A binder for this response regulator from Chloroflexota faced a mixed chemical problem. The site combined a helix with neighboring loops, and its nonpolar side chains lay among aspartates, asparagines, an arginine and a lysine. Covering such a surface displaces water from polar groups as well as greasy ones, and buried polar groups generally need new partners.

Target sequence: MSKARILYIEDNLDNMILVKRILEASGYEVINAETGSEGVSKAEQLKPDLVITDINLPDIDGYEVTQRLKKSSQTASIPVVAMTANVMQQDREKVSQAGCDGYIAKPIDVDSLPDQVEHFIRGNKNVR

The starting design, an 83-residue minibinder that met the target with two helices: PSAEELRAAIADGQDILKLLQEALARQIRNLKEVINHPARAGLNAEQARAKAKFLTRLINETIGQIEGAIRYIRRLTRELLAQ

In silico complex, binder last:
Amino acid sequence: MSKARILYIEDNLDNMILVKRILEASGYEVINAETGSEGVSKAEQLKPDLVITDINLPDIDGYEVTQRLKKSSQTASIPVVAMTANVMQQDREKVSQAGCDGYIAKPIDVDSLPDQVEHFIRGNKNVR
Amino acid sequence: PSAEELRAAIADGQDILKLLQEALARQIRNLKEVINHPARAGLNAEQARAKAKFLTRLINETIGQIEGAIRYIRRLTRELLAQ
């Protein structure tokens, strides 16, 4: 059985290391990308089971990443989740308007992150 | 979970806590540099203020992640000792 593959799009090295450490310990394969454009390219190439994108990226933001992935038939079915500290109502509306399948709030919680990821992956696998 | 699985998870939590503490130390040093010596970082006053605001938010996130890691380690330790 192959591990579920998570593409994590994050330009901050500390957050990259943290999320990778947590999810790999829980049995996921984590693929990283440091820019939104790299993230889109890797999602198209590797077809991960889930994309987690930070909103604030150096080239294009995570909303643009989401929009590009959802417009392409090759990647539209991949769940895309925004990781954000901005949990105010209007930010949640931006998440939904971009087509994100959900969000994960910062600060990142070592206890809950694996279950949150499983929830989004499992929701996609229930489509028949 | 088994005692072996709990010990492994506690060790993972301790590694994560160490990573977070090291990140916090770097973030604090970076904030001090931006506040005290912005020209050395190549920043004008407005850029320095924006960078300091960003670093302050990052520090607060890291503190929250440290607190979560400590709670996680404590919960797992209680579970292990209850066996």

Every structure and outcome here was a prediction, with no affinity measurement behind it. Each candidate was compared with the parent, the best design up to that point.

## Candidate 1: position 75

The edit was R to N at position 75, in binder helix 2, where arginine formed a salt bridge with target D111. Predicted affinity fell sharply. The complex could not be modelled reliably, but a short, neutral amide was presumably a poor substitute for a long cation.

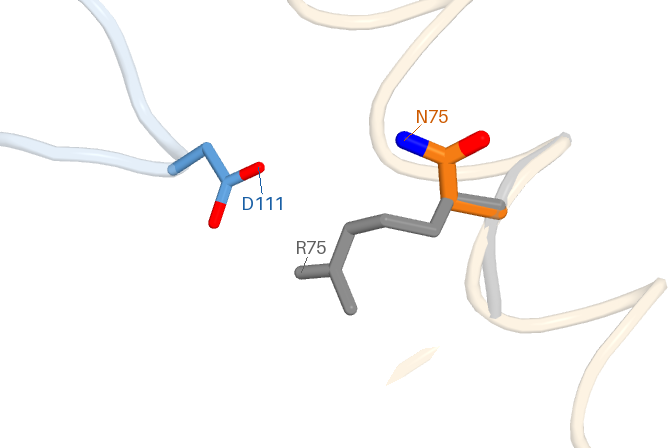
R to N at position 75, laid onto the parent's pose near target D111, with the old side chain gray, the new one orange and the target residue blue. These views use one predicted model apiece and draw its polar contacts as dashes; a bond that most other predictions lack is treated as absent in the text.

## Candidate 2: position 75

R to Q at position 75 replaced the same partner of target D111 with a longer amide. The calculation strongly disfavored it, again without settling on a binding arrangement. Added length did not help, which suggested that the missing charge mattered.

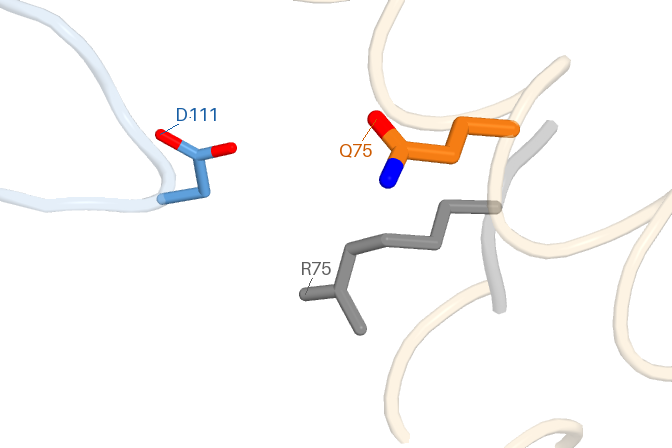
R to Q at position 75, beside target D111.

## Candidate 3: position 20

In binder helix 1, L to R at position 20 changed a residue that rested against target L18. A steep fall in predicted affinity followed. No trustworthy pose emerged; the likely difficulty was forcing a well-hydrated charge against a nonpolar surface.

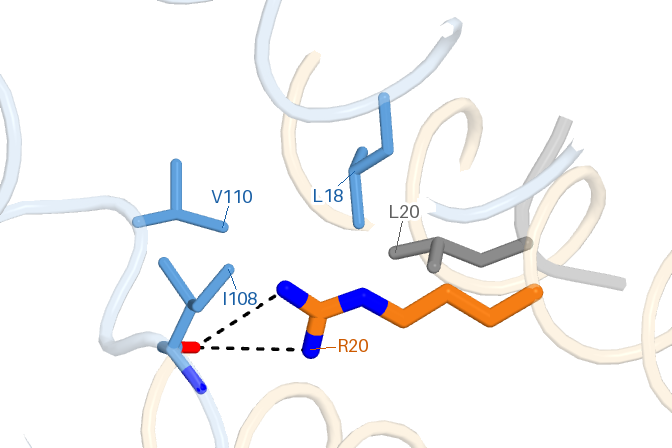
L to R at position 20, with target L18, I108 and V110.

## Candidate 4: position 58

L to W at position 58 enlarged a helix 2 residue that only grazed target N12. Predicted affinity rose, and this candidate became the parent. Tryptophan lay against N12, probably because its broad ring spanned a gap that leucine left open. Elsewhere, binder E61 gained a salt bridge with target K106, while binder D12 lost its packing against target R21.

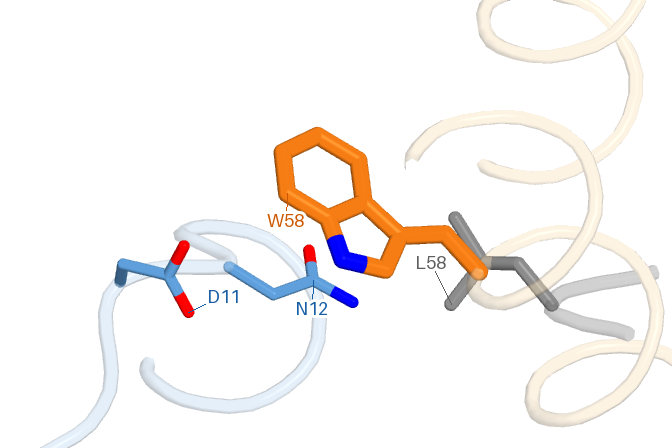
L to W at position 58, near target D11 and N12.

## Candidate 5: position 26

R to K at position 26 exchanged cations in helix 1, where arginine paired with target D14. The calculation disfavored the edit, so arginine stayed. Lysine still formed the salt bridge, and the contacts alone did not explain the difference. Arginine's flat guanidinium group may have offered the carboxylate better hydrogen-bond geometry.

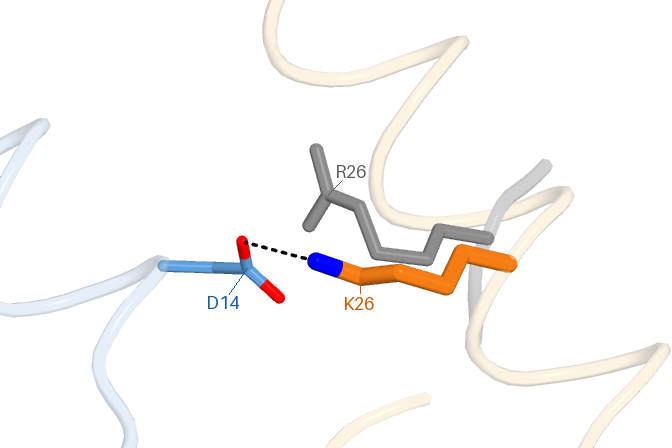
R to K at position 26, beside target D14.

## Candidate 6: position 20

L to K at position 20 again replaced the leucine touching target L18. Predicted affinity fell far below the parent's, and the binder could not be placed with confidence. Together with the arginine result, this suggested that the position was too nonpolar for a positive charge.

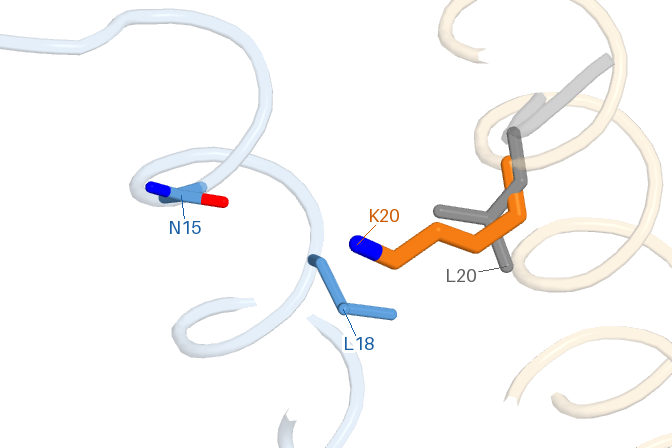
L to K at position 20, with target N15 and L18.

## Candidate 7: position 16

I to F at position 16 put an aromatic ring in helix 1, where isoleucine leaned on target R21. This candidate was heavily disfavored by the calculation and gave no dependable structure. Since both side chains were nonpolar, size or shape was the probable obstacle.

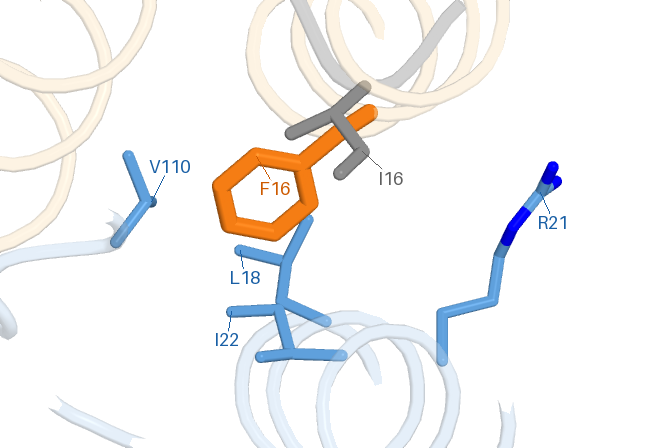
I to F at position 16, among target L18, R21, I22 and V110.

## Candidate 8: position 65

The edit was Q to M at position 65, in helix 2. Glutamine packed against target L18, P107 and I108, and hydrogen-bonded to target N15 and the I108 backbone. Predicted affinity fell markedly. Methionine still touched L18 and I108 but lost P107 and the hydrogen bonds, although binder I16 gained contact with target L18. The amide apparently satisfied polar groups that a thioether could not.

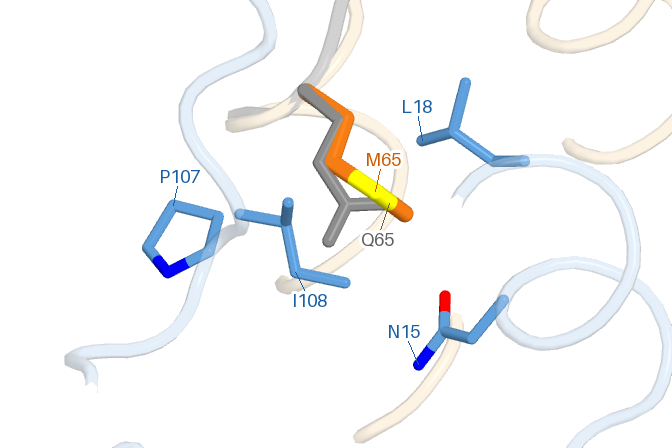
Q to M at position 65, with target N15, L18, P107 and I108.

## Candidate 9: position 19

L to F at position 19 altered a helix 1 residue lying against target I17. The calculation favored it, and the edit was carried forward alongside W58. Phenylalanine touched target D14 as well as I17, plausibly covering more of the target helix. Binder R57 gained contact with target N56 and binder W58 with target D11, while binder L20 lost target L18, so a shift across the interface may have contributed.

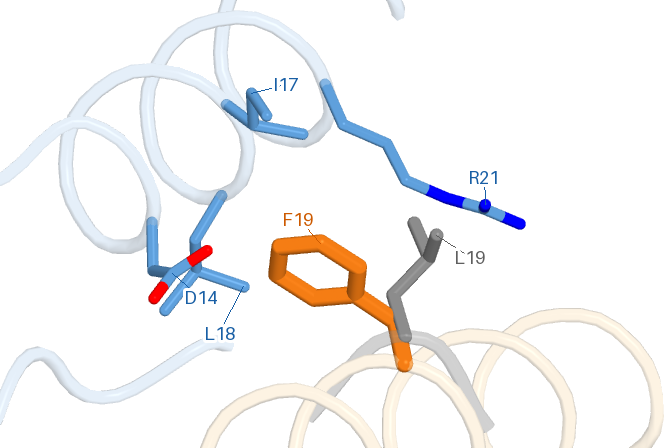
L to F at position 19, with target D14, I17, L18 and R21.

## Candidate 10: position 26

R to K at position 26 was repeated in the new parent, whose arginine still paired with target D14. Once more, predicted affinity fell. Lysine again kept the salt bridge, strengthening the inference that the shape of the charged group counted here.

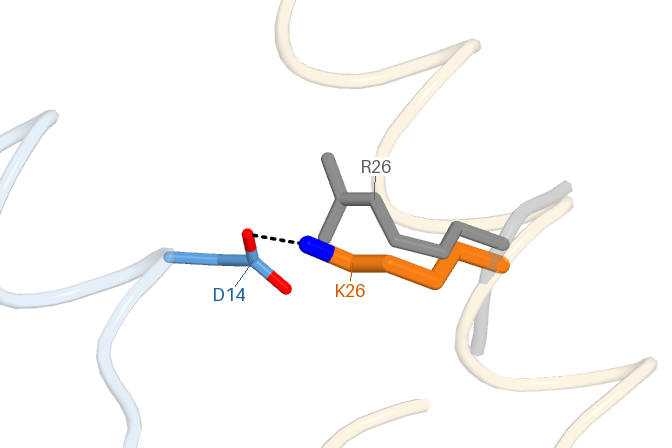
R to K at position 26, shown with target D14.

## Candidate 11: position 58

W to L at position 58 restored the starting residue where tryptophan covered target D11 and N12. The reversal was strongly disfavored by the calculation. Leucine reached only N12; binder R57 also lost target N56, and binder E61 lost a hydrogen bond to target N15. Although binder L20 regained target L18, the large ring seemed to matter more, perhaps by supporting neighboring contacts.

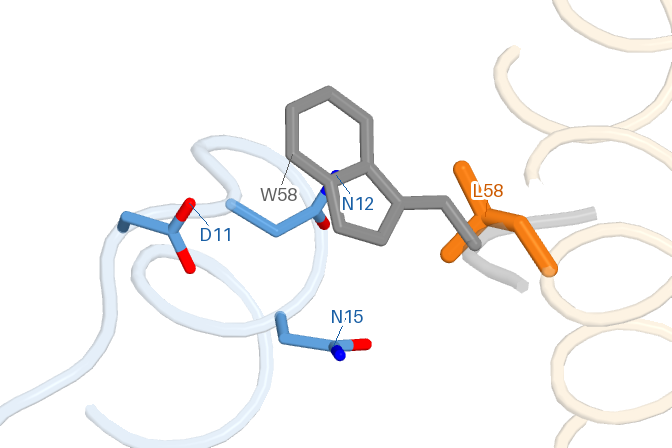
W to L at position 58, near target D11, N12 and N15.

## Candidate 12: position 26

R to E at position 26 reversed the charge of the residue bridging to target D14. The fall in predicted affinity was large. Glutamate made no persistent contact with the target, consistent with repulsion between carboxylates. Lysine's milder penalty suggested that charge came first here and geometry second.

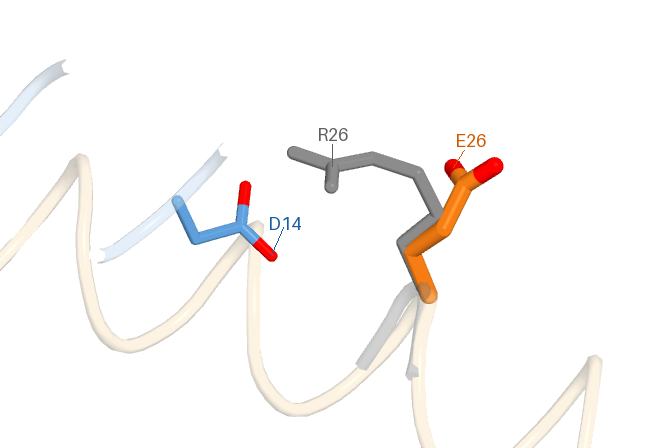
R to E at position 26, with target D14.

## Candidate 13: position 75

R to K at position 75 substituted another cation for the arginine paired with target D111. Predicted affinity was essentially unchanged, and the parent was retained. Lysine preserved the salt bridge. Set against asparagine and glutamine, it implied that this position needed a long, positive side chain but accepted either kind.

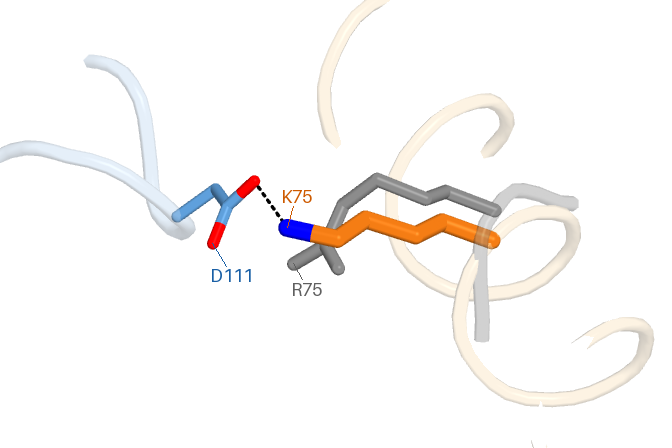
R to K at position 75, beside target D111.

## Candidate 14: position 64

G to I at position 64 added a branched side chain to helix 2, where glycine just brushed target P107. The calculation disfavored this by a wide margin. Isoleucine packed against P107, but binder Q65 lost its hydrogen bond to the backbone of target I108. The added bulk probably held the helix away from that loop.

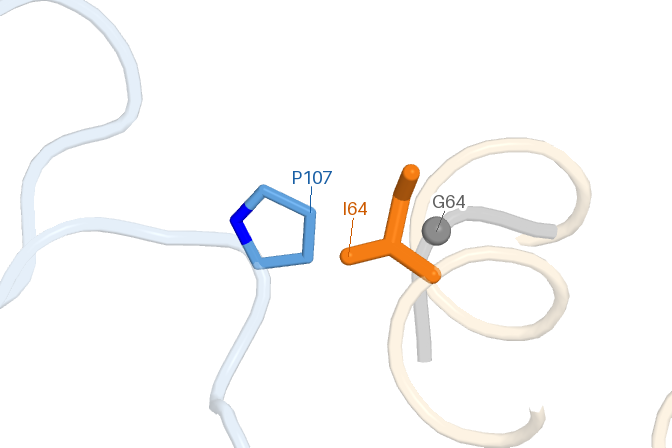
G to I at position 64, next to target P107.

## Candidate 15: position 72

Y to F at position 72 removed the hydroxyl from a helix 2 ring resting on target V110 and D111. Predicted affinity fell, and tyrosine stayed. Phenylalanine kept those contacts and binder L20 regained target L18, so the contacts did not account for the loss. The hydroxyl may have suited the polar surroundings of D111.

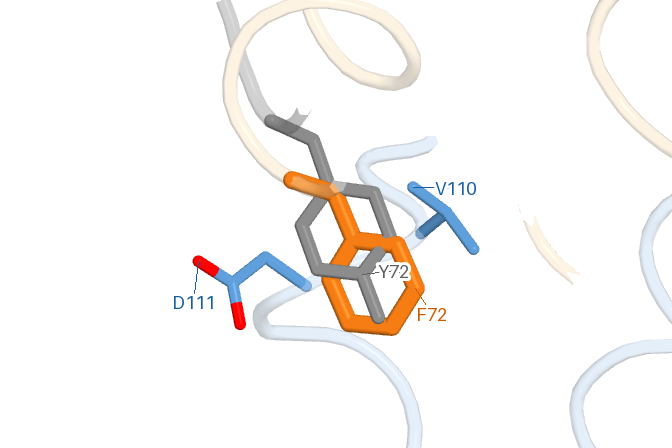
Y to F at position 72, with target V110 and D111.

## Candidate 16: position 12

D to F at position 12 replaced a helix 1 carboxylate that formed a salt bridge with target R21. Predicted affinity rose, and the edit was kept. Phenylalanine lay against target R21 and A25. Binder I16 and L20 gained contact with target L18, and binder F19 with target R21, while binder D15 lost its own salt bridge to R21. Broader nonpolar packing apparently outweighed the ion pairs, which often contribute little when exposed to water.

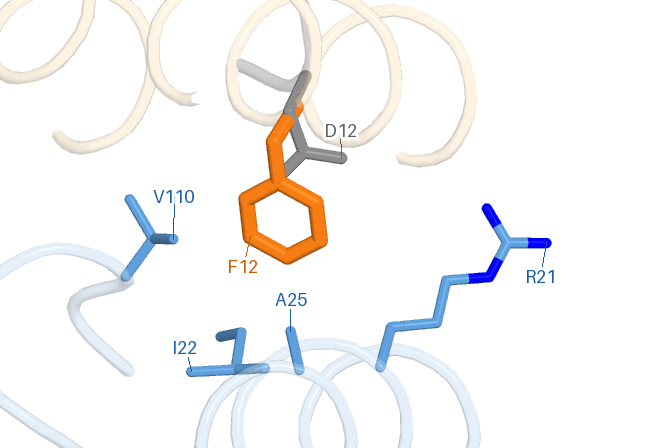
D to F at position 12, with target R21, I22, A25 and V110.

## The resulting design

The best design overall combined L to W at position 58, L to F at position 19 and D to F at position 12. Its predicted affinity was far above that of the start, and its interface was modelled with confidence.

Final sequence: PSAEELRAAIAFGQDILKFLQEALARQIRNLKEVINHPARAGLNAEQARAKAKFLTRWINETIGQIEGAIRYIRRLTRELLAQ

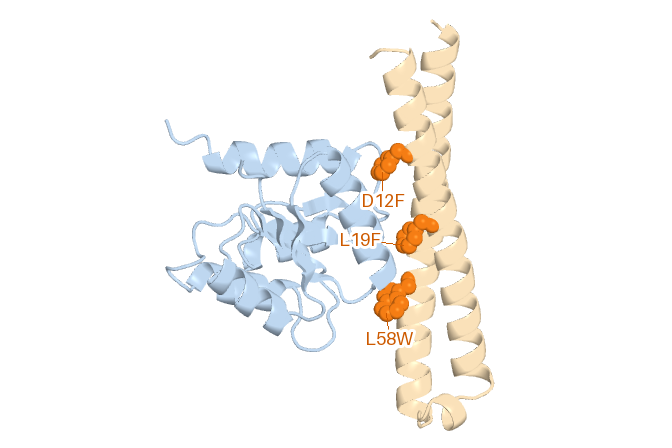
The whole final complex, with the target pale blue, the binder pale orange and the side chains that differ from the start as orange spheres.

## What the target wanted

On binder helix 1, the predictions favored nonpolar coverage of the target helix: phenylalanines at positions 12 and 19, with aliphatic I16 and L20 against target L18. Target D14 was best served by arginine at binder position 26, accompanied by a hydrogen bond from binder Q27, which was never varied.

On helix 2, they favored tryptophan at position 58 over target D11 and N12, glutamine at 65 for hydrogen bonds to target N15 and the I108 backbone, tyrosine at 72, and arginine or lysine at 75 opposite target D111. Binder R57 and E61 paired with target D54 and K106, respectively, though their importance went untested.

The calculations argued against a positive charge at binder position 20, an acid or even lysine at 26, neutral amides at 75, and removal of the polar groups at 65 and 72. Added bulk was favored at positions 12, 19 and 58, where there appeared to be room, but phenylalanine at 16 and isoleucine at 64 carried large predicted penalties.